# Substitutions in a minibinder against the J domain of JJJ2

The target was the J domain of the *Saccharomyces cerevisiae* J protein JJJ2.

Target sequence: TYYSILGLTSNATSSEVHKSYLKLARLLHPDKTKSDKSEELFKAVVHAHSILTDEDQKLRYDRDL

Starting minibinder sequence: SDELDDWWDDASDYFDDQLDALRKRMNEIAASDDFSSKEEKEAALDKVFLQAIIVIHDYALAEEFYQKKKKEEERRAKAAQ

Computed backbone of the complex, before any changes:
Amino acid sequence: TYYSILGLTSNATSSEVHKSYLKLARLLHPDKTKSDKSEELFKAVVHAHSILTDEDQKLRYDRDL
Amino acid sequence: SDELDDWWDDASDYFDDQLDALRKRMNEIAASDDFSSKEEKEAALDKVFLQAIIVIHDYALAEEFYQKKKKEEERRAKAAQ
């Protein structure tokens, strides 16, 4: 799930989502890792963050779980 | 309390250090030519990522515990006024 990619449970707040995203982005930043795998993981983390911090997209995602 | 705040300072420092070590490990693996195959290198990167997810999960739980205890301390202080 998008939550598990960020190391969170489905009860996570927007603040927790953002904090986890920042920690993972620092670890996976593509300018520093220079690996196709790291870039793939970074894109997944960015996407999970974008969905879970948008109220409408989060509601749709949580309903389809 | 000073004890709770000291505990949180120590816990957050521990988790930050763990994440910094994993970041360094990720960069080392990405730059390394010591792997026998692309698949082996990718598996090593996946392992570090999963370790980071575990650390982040535990960090979030520790912060939740700290915030809950701080709220309890605030309520008790207010009730004593």
């Amino acid at each position: 799930t998008y939550y598990s990619i960020l190391g969170l449970t489905s009860n996570a707040t927007s603040s927790e989502v953002h904090k986890s995203y920042l920690k993972l982005a620092r670890l996976l930043h593509p300018d520093k890792t220079k690996s196709d795998k790291s870039e793939e993981l970074f894109k997944a983390v960015v996407h999970a963050h974008s969905i879970l911090t948008d109220e409408d997209q989060k509601l749709r995602y949580d309903r389809d779980l | 309390s000073d004890e709770l705040d000291d505990w949180w300072d120590d816990a957050s420092d521990y988790f930050d250090d763990q994440l910094d070590a994993l970041r360094k490990r990720m960069n080392e693996i990405a730059a390394s030519d010591d792997f026998s195959s692309k698949e082996e290198k990718e598996a090593a990167l996946d392992k570090v990522f999963l370790q980071a997810i575990i650390v982040i999960h535990d960090y979030a739980l520790a912060e939740e515990f700290y915030q809950k205890k701080k709220k309890e301390e605030e309520r008790r202080a207010k009730a004593a006024q």

All structures and effects on binding described here came from computation rather than experiment.

## Helix 2 and the target's lysines

Mutant 1 carried E42I/Y59Q in the binder's second helix, where E42 had rested against target K37 and Y59 against target K23. The pair was predicted to impair binding, and the starting design remained the parent sequence. No reliable complex emerged. Losing an acid beside one lysine or an aromatic ring beside the other could have been responsible.

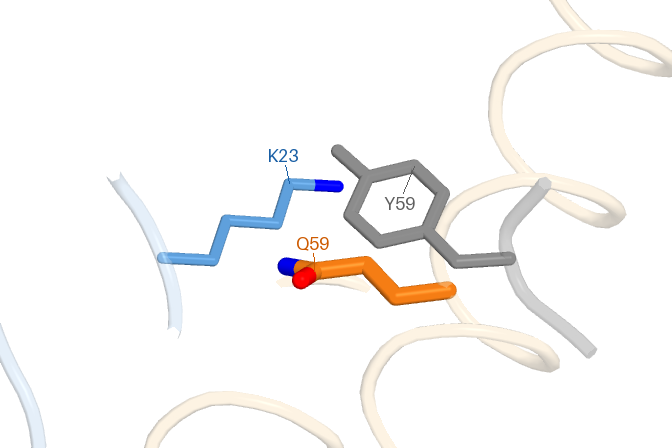
Y59Q near target K23, with the old side chain in gray, the new one in orange and target residues in blue. Each close-up shows one of several predicted models, with close polar atoms joined by dashes; some don't hold up in repeat predictions, and the text doesn't count them.

In mutant 2, L45I/H57R changed a leucine lying against target K37 and a histidine that grazed target G7 and T9. Predicted affinity was higher, so this became the parent sequence. I45 still met K37, while R57 only brushed G7. Such similar contacts did not explain the gain or show which substitution produced it.

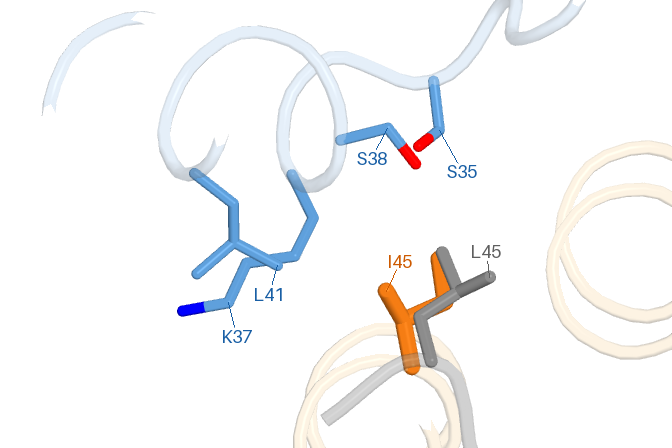
L45I with target S35, K37, S38 and L41.

Mutant 3, E63Y, replaced a glutamate that formed a salt bridge with target K19. The result was a large predicted loss, with no dependable binding pose. Tyrosine cannot supply a negative charge, and in this parent sequence the ion pair may have been an important anchor for that end of the helix.

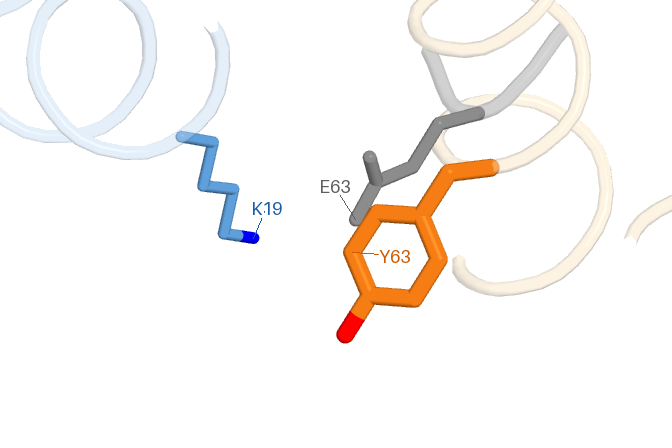
E63Y beside target K19.

## The hydrophobic middle of the interface

Mutant 4 combined E42G, at the contact with target K37, and F49L, where the ring sat against target L28, L41 and V45. Predicted affinity was far lower, and the binder could not be placed with confidence. Leucine may have underfilled the hydrophobic patch, although glycine, which tends to destabilize helices, offered another explanation.

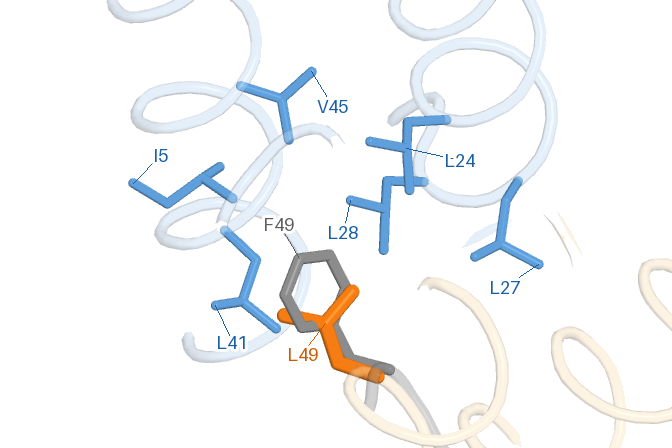
F49L among target I5, L24, L27, L28, L41 and V45.

In mutant 5, I45V/F49L trimmed the side chain touching target K37 and again removed the ring from that patch. This too was predicted to impair binding severely, leaving the pose uncertain. F49L was common to both losses, which suggested a need for phenylalanine's broad surface, but it was never tested alone.

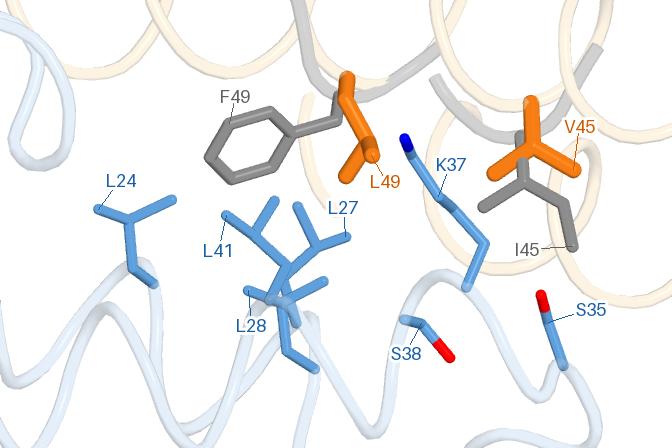
I45V/F49L with target L24, L27, L28, K37 and L41.

Mutant 6, I56D, altered a residue nestled against target S20, K23 and L24. A large predicted loss followed, and no credible complex was found. Aspartate probably paid heavily for shedding water beside a leucine and the hydrocarbon stem of a lysine, whatever attraction that lysine's charge offered.

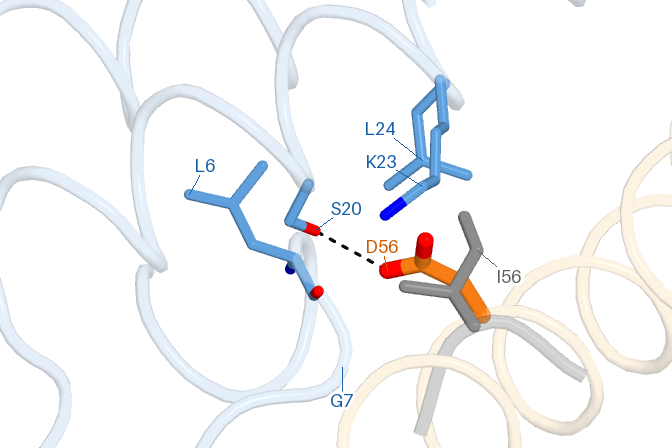
I56D near target L6, G7, S20, K23 and L24.

## The flanks of the interface

Mutant 7 introduced A60I where the alanine had made no lasting contact with the target. It was predicted to improve binding and was carried forward. I60 reached target S20, plausibly filling space that alanine had left empty.

Other contacts shifted too. Binder F49 gained target L24, binder L19 lost target K23, and binder E63 switched its salt bridge from target K19 to K23. Binder E64 now lay near the similarly charged target E16.

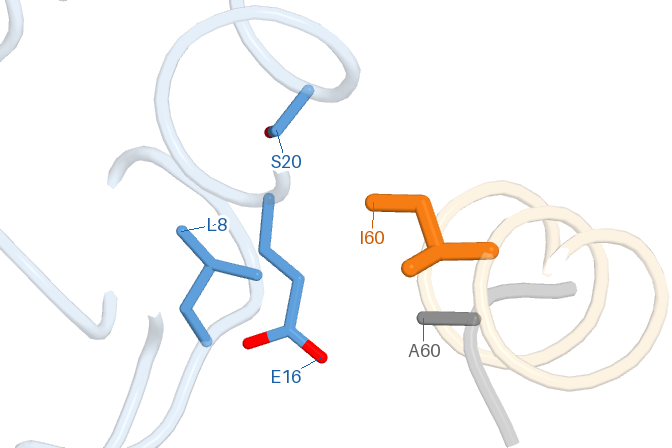
A60I with target L8, E16 and S20.

Mutant 8, D46Y/E64N, removed two acids: D46 had formed a salt bridge with target K37, and E64 had pressed against target E16. A predicted gain made this the parent sequence. Y46 lay against target K37 and L41, and N64 hydrogen-bonded to E16. The ring may have extended the hydrophobic contact while the neutral amide relieved repulsion, though their shares could not be separated.

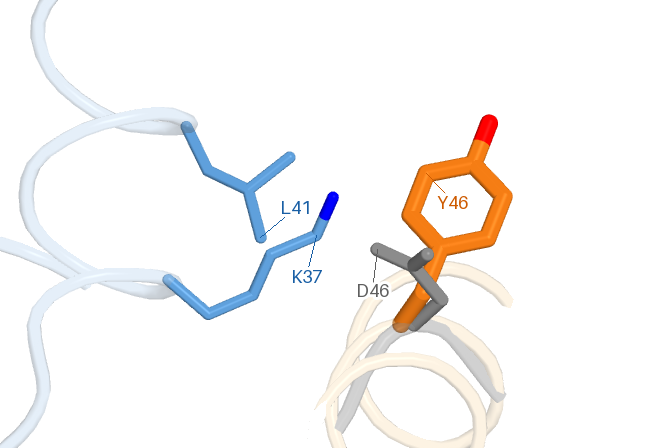
D46Y beside target K37 and L41.

In mutant 9, A30W/R57A changed two marginal contacts, A30 in helix 1 with target K34 and S35, and R57 with target G7. Predicted affinity was lower, and neither substitution was kept. W30 covered target K34, S35 and D36, while A57 still skimmed G7. Binder K38 gained a salt bridge with target D36, but binder N27 stopped packing against target K34. The bulky ring may have disturbed the fit along this loop, or the arginine may have contributed more than its contacts suggested.

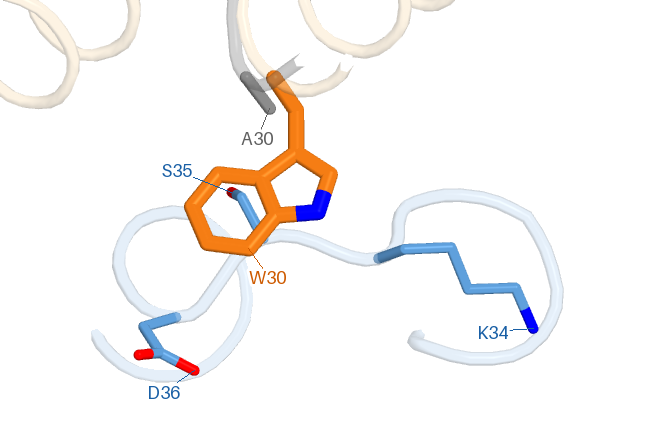
A30W with target K34, S35 and D36.

Mutant 10 carried Y46D/R57H/I60K/E63K. Y46 had touched target K37 and L41, R57 had brushed G7, I60 had met S20, and E63 had lain along K19 while pairing with K23. The set was predicted to impair binding greatly and gave no trustworthy pose. Placing new lysines near target K19 and K23 probably caused repulsion, on top of the packing given up at binder positions 46 and 60.

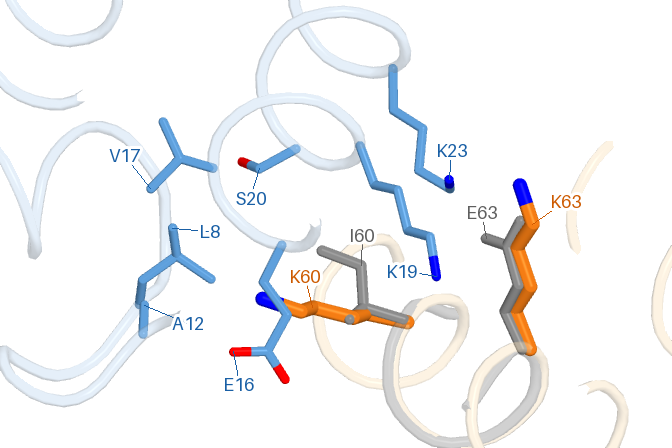
I60K/E63K, laid onto the parent sequence's pose, near target E16, K19, S20 and K23.

## Backbone contacts and helix 2

Mutant 11 was N27P/E42V/I56L/R57K. Binder N27 had hydrogen-bonded to the backbone of target K32 and K34. The other three had contacted target K37, the S20, K23 and L24 surface, and, faintly, G7, respectively. Predicted affinity fell sharply, with no well-defined complex. Proline was a likely contributor, since it cannot reproduce asparagine's hydrogen bonds and could distort helix 1, but it was not isolated.

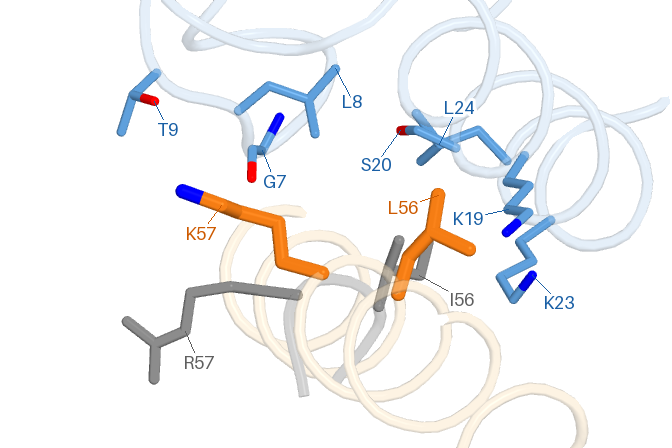
I56L/R57K, overlaid on the parent sequence's pose, with target G7, T9, S20, K23 and L24.

Mutant 12 brought together E42D/I53Q/I56V/Q67D. E42 had touched target K37, I53 had touched G7 and L24, and I56 had touched S20, K23 and L24, while Q67 had no stable partner. The combination was predicted to improve binding and became the parent sequence.

D42 and V56 preserved their predecessors' contacts. Q53 stayed against target G7 and hydrogen-bonded to the backbone of target S4 and I5, and D67 formed a salt bridge with target K19. Binder R23 gained hydrogen bonds to the backbone of target R26 and L27, despite nearing R26's positive charge, and binder A52 eased away from target L27. The new polar contacts plausibly drove the gain, although no single substitution could be credited.

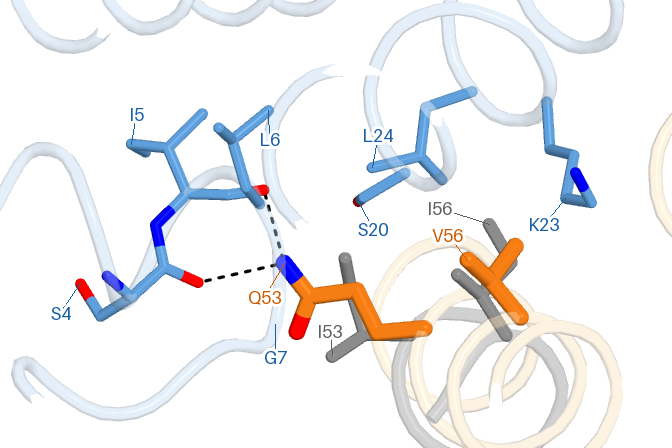
I53Q/I56V with target S4, I5, G7, S20, K23 and L24.

Mutant 13, K68E, reversed the charge of a residue with no persistent target contact. Predicted affinity was essentially unchanged, and the parent sequence was retained. E68 found no partner either, so the position probably lay too far from the target to matter.

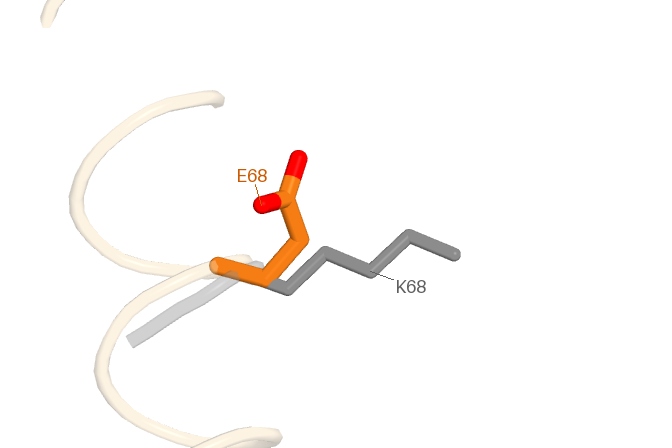
K68E, with no target residue close enough to be drawn.

In mutant 14, D42A/I45P replaced two residues that rested on target K37. The predicted loss was large. P45 still touched K37, but A42 did not. Binder A30 picked up target S35, while binder R23 lost its hydrogen bonds to the backbone of target R26 and L27. Proline may have bent helix 2 and shifted the binder, compounding the removal of the acid.

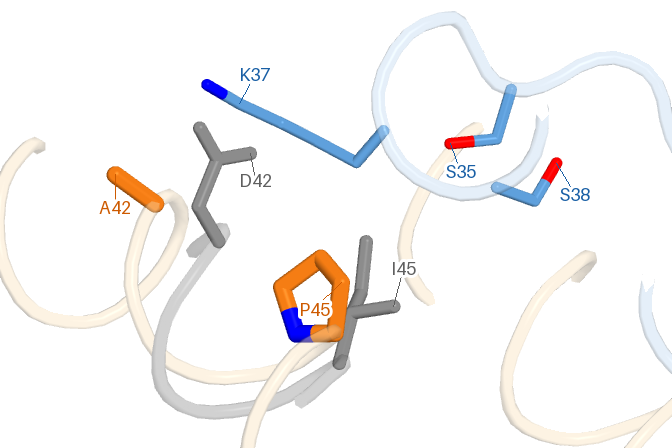
D42A/I45P near target S35, K37 and S38.

## Aromatic and charged residues around the core

Mutant 15 carried D6A/Y46L/Y59W/D67E. D6 had no regular target contact, Y46 had lain against target K37 and L41, Y59 had met K23, and D67 had paired with K19. These substitutions were predicted to impair binding. W59 and E67 kept the old interactions, but L46 only just reached K37 and L41, and binder R23 again lost its backbone hydrogen bonds. Thinner packing at position 46 was one plausible cause.

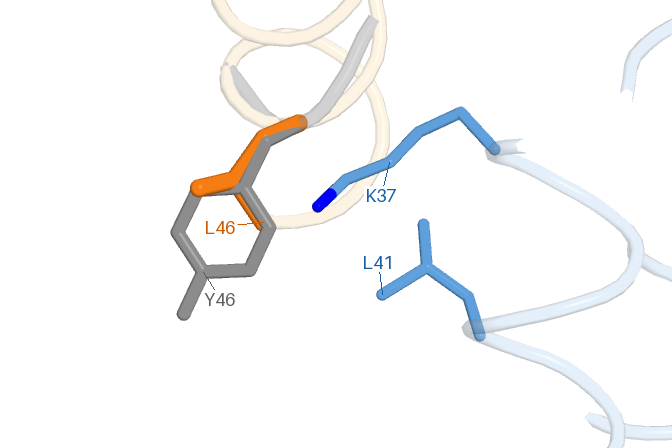
Y46L beside target K37 and L41.

Mutant 16 was R23Y/D42E. Besides bonding to the backbone of target R26 and L27, binder R23 had rested on target L27, K32 and T33, and D42 had touched target K37. Predicted affinity was lower. Y23 packed against L27 and K32 and bonded to the K32 backbone, while E42 retained K37. Hydrogen bonds from binder N27 to target K34 and from binder N64 to target K19 disappeared. The binder may have sat less well overall, but the contacts did not single out a cause.

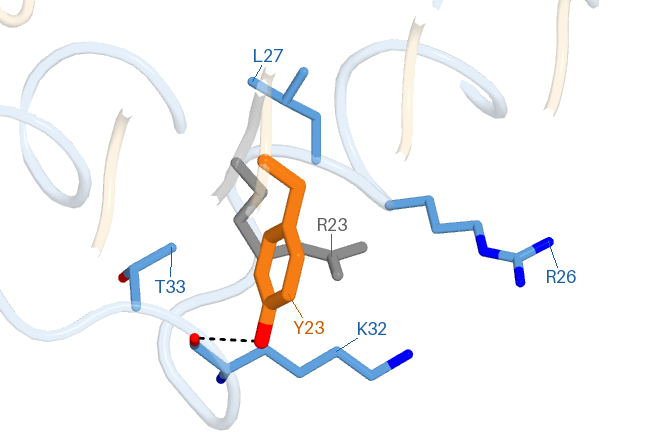
R23Y with target R26, L27, K32 and T33.

Mutant 17 combined Y46W/A52Q/Q53N/E63K. Y46 had contacted target K37 and L41, A52 had grazed L27, Q53 had bonded to the S4 and I5 backbone, and E63 had paired with K23 beside K19. A large predicted loss resulted, with no convincing pose. As in mutant 10, K63 would have faced target lysines. The shorter N53 might also have fallen short of the backbone, and the larger W46 and Q52 might have crowded the interface.

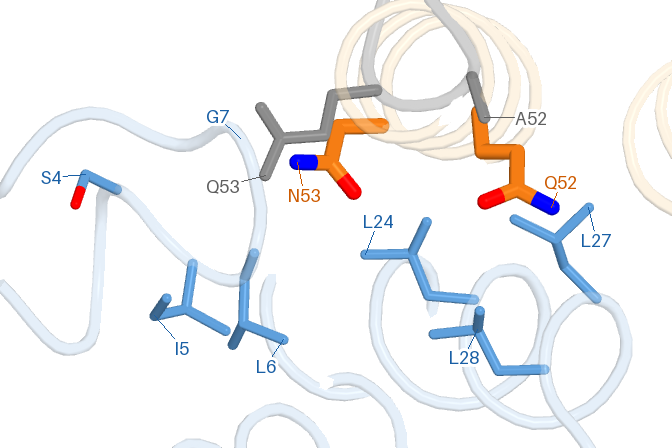
A52Q/Q53N, superimposed on the parent sequence's pose, near target S4, I5, G7, L24 and L27.

In mutant 18, K38Q/Y46F changed a lysine that skimmed target D36 and the tyrosine against target K37 and L41. There was no appreciable predicted effect on binding, so the parent sequence stayed. Q38 made no lasting contact, and F46 kept the tyrosine's partners. The ring therefore seemed to matter more than its hydroxyl.

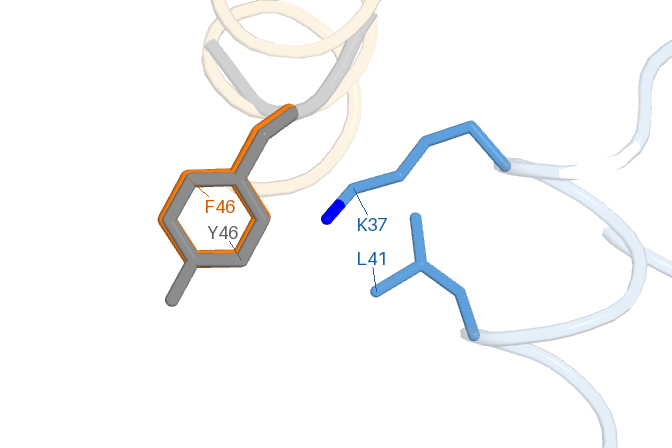
Y46F against target K37 and L41.

Mutant 19, R23E/E63Y, replaced the arginine bonded to the backbone of target R26 and L27 and the glutamate paired with target K23. Predicted affinity stayed about level, and the pair was not adopted. E23 formed a salt bridge with target K32, and Y63 lay against target K19. Binder D16 paired with target K23 and binder F49 gained target L24, while binder N27 lost its hold on target K32 and K34.

E63Y alone had caused a large predicted loss in mutant 3. Here, binder D67 and D16 may have compensated by supplying acids for the target's lysines.

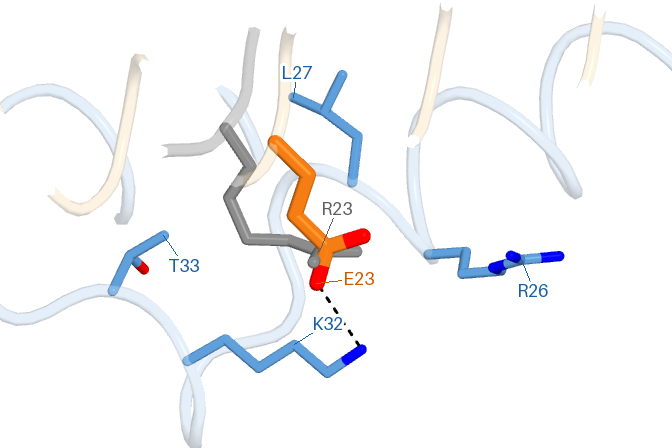
R23E with target R26, L27, K32 and T33.

## The whole interface

Mutant 12 was the best design overall, with a confidently modelled interface and a predicted affinity far above that of the start. It had accumulated E42D/L45I/D46Y/I53Q/I56V/H57R/A60I/E64N/Q67D, all in helix 2.

Final sequence: SDELDDWWDDASDYFDDQLDALRKRMNEIAASDDFSSKEEKDAAIYKVFLQAQIVVRDYILAENFYDKKKKEEERRAKAAQ

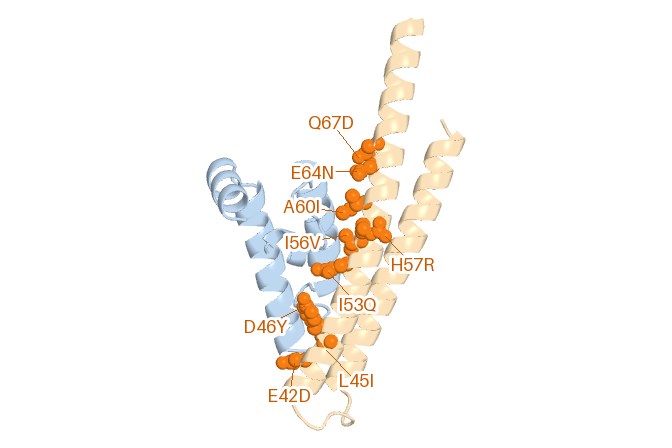
The final complex, with the target in pale blue, the binder in pale orange and side chains that differ from the start as orange spheres.

The predictions favored a hydrophobic core on binder helix 2: phenylalanine at 49 against target L28, L41 and V45, tyrosine or phenylalanine at 46 against target K37 and L41, and branched nonpolar residues at 45, 56 and 60. Binder Y59 added a ring against target K23.

Around that core, they favored acids at binder positions 42, 63 and 67, facing target K37, K23 and K19 respectively, and a neutral amide at 64 beside target E16. Binder Q53 supplied hydrogen bonds to the target backbone, as did R23 and N27 in helix 1, although those from helix 1 could be traded for other contacts. Many of these preferences rested on substitutions made together.

The predictions disfavored aspartate at 56 and, in the starting arrangement of charges, losing the acid at 63. With less certainty about the individual cause, they also argued against leucine at 46 or 49, lysine at 60 or 63, tryptophan at 30, and proline within either helix.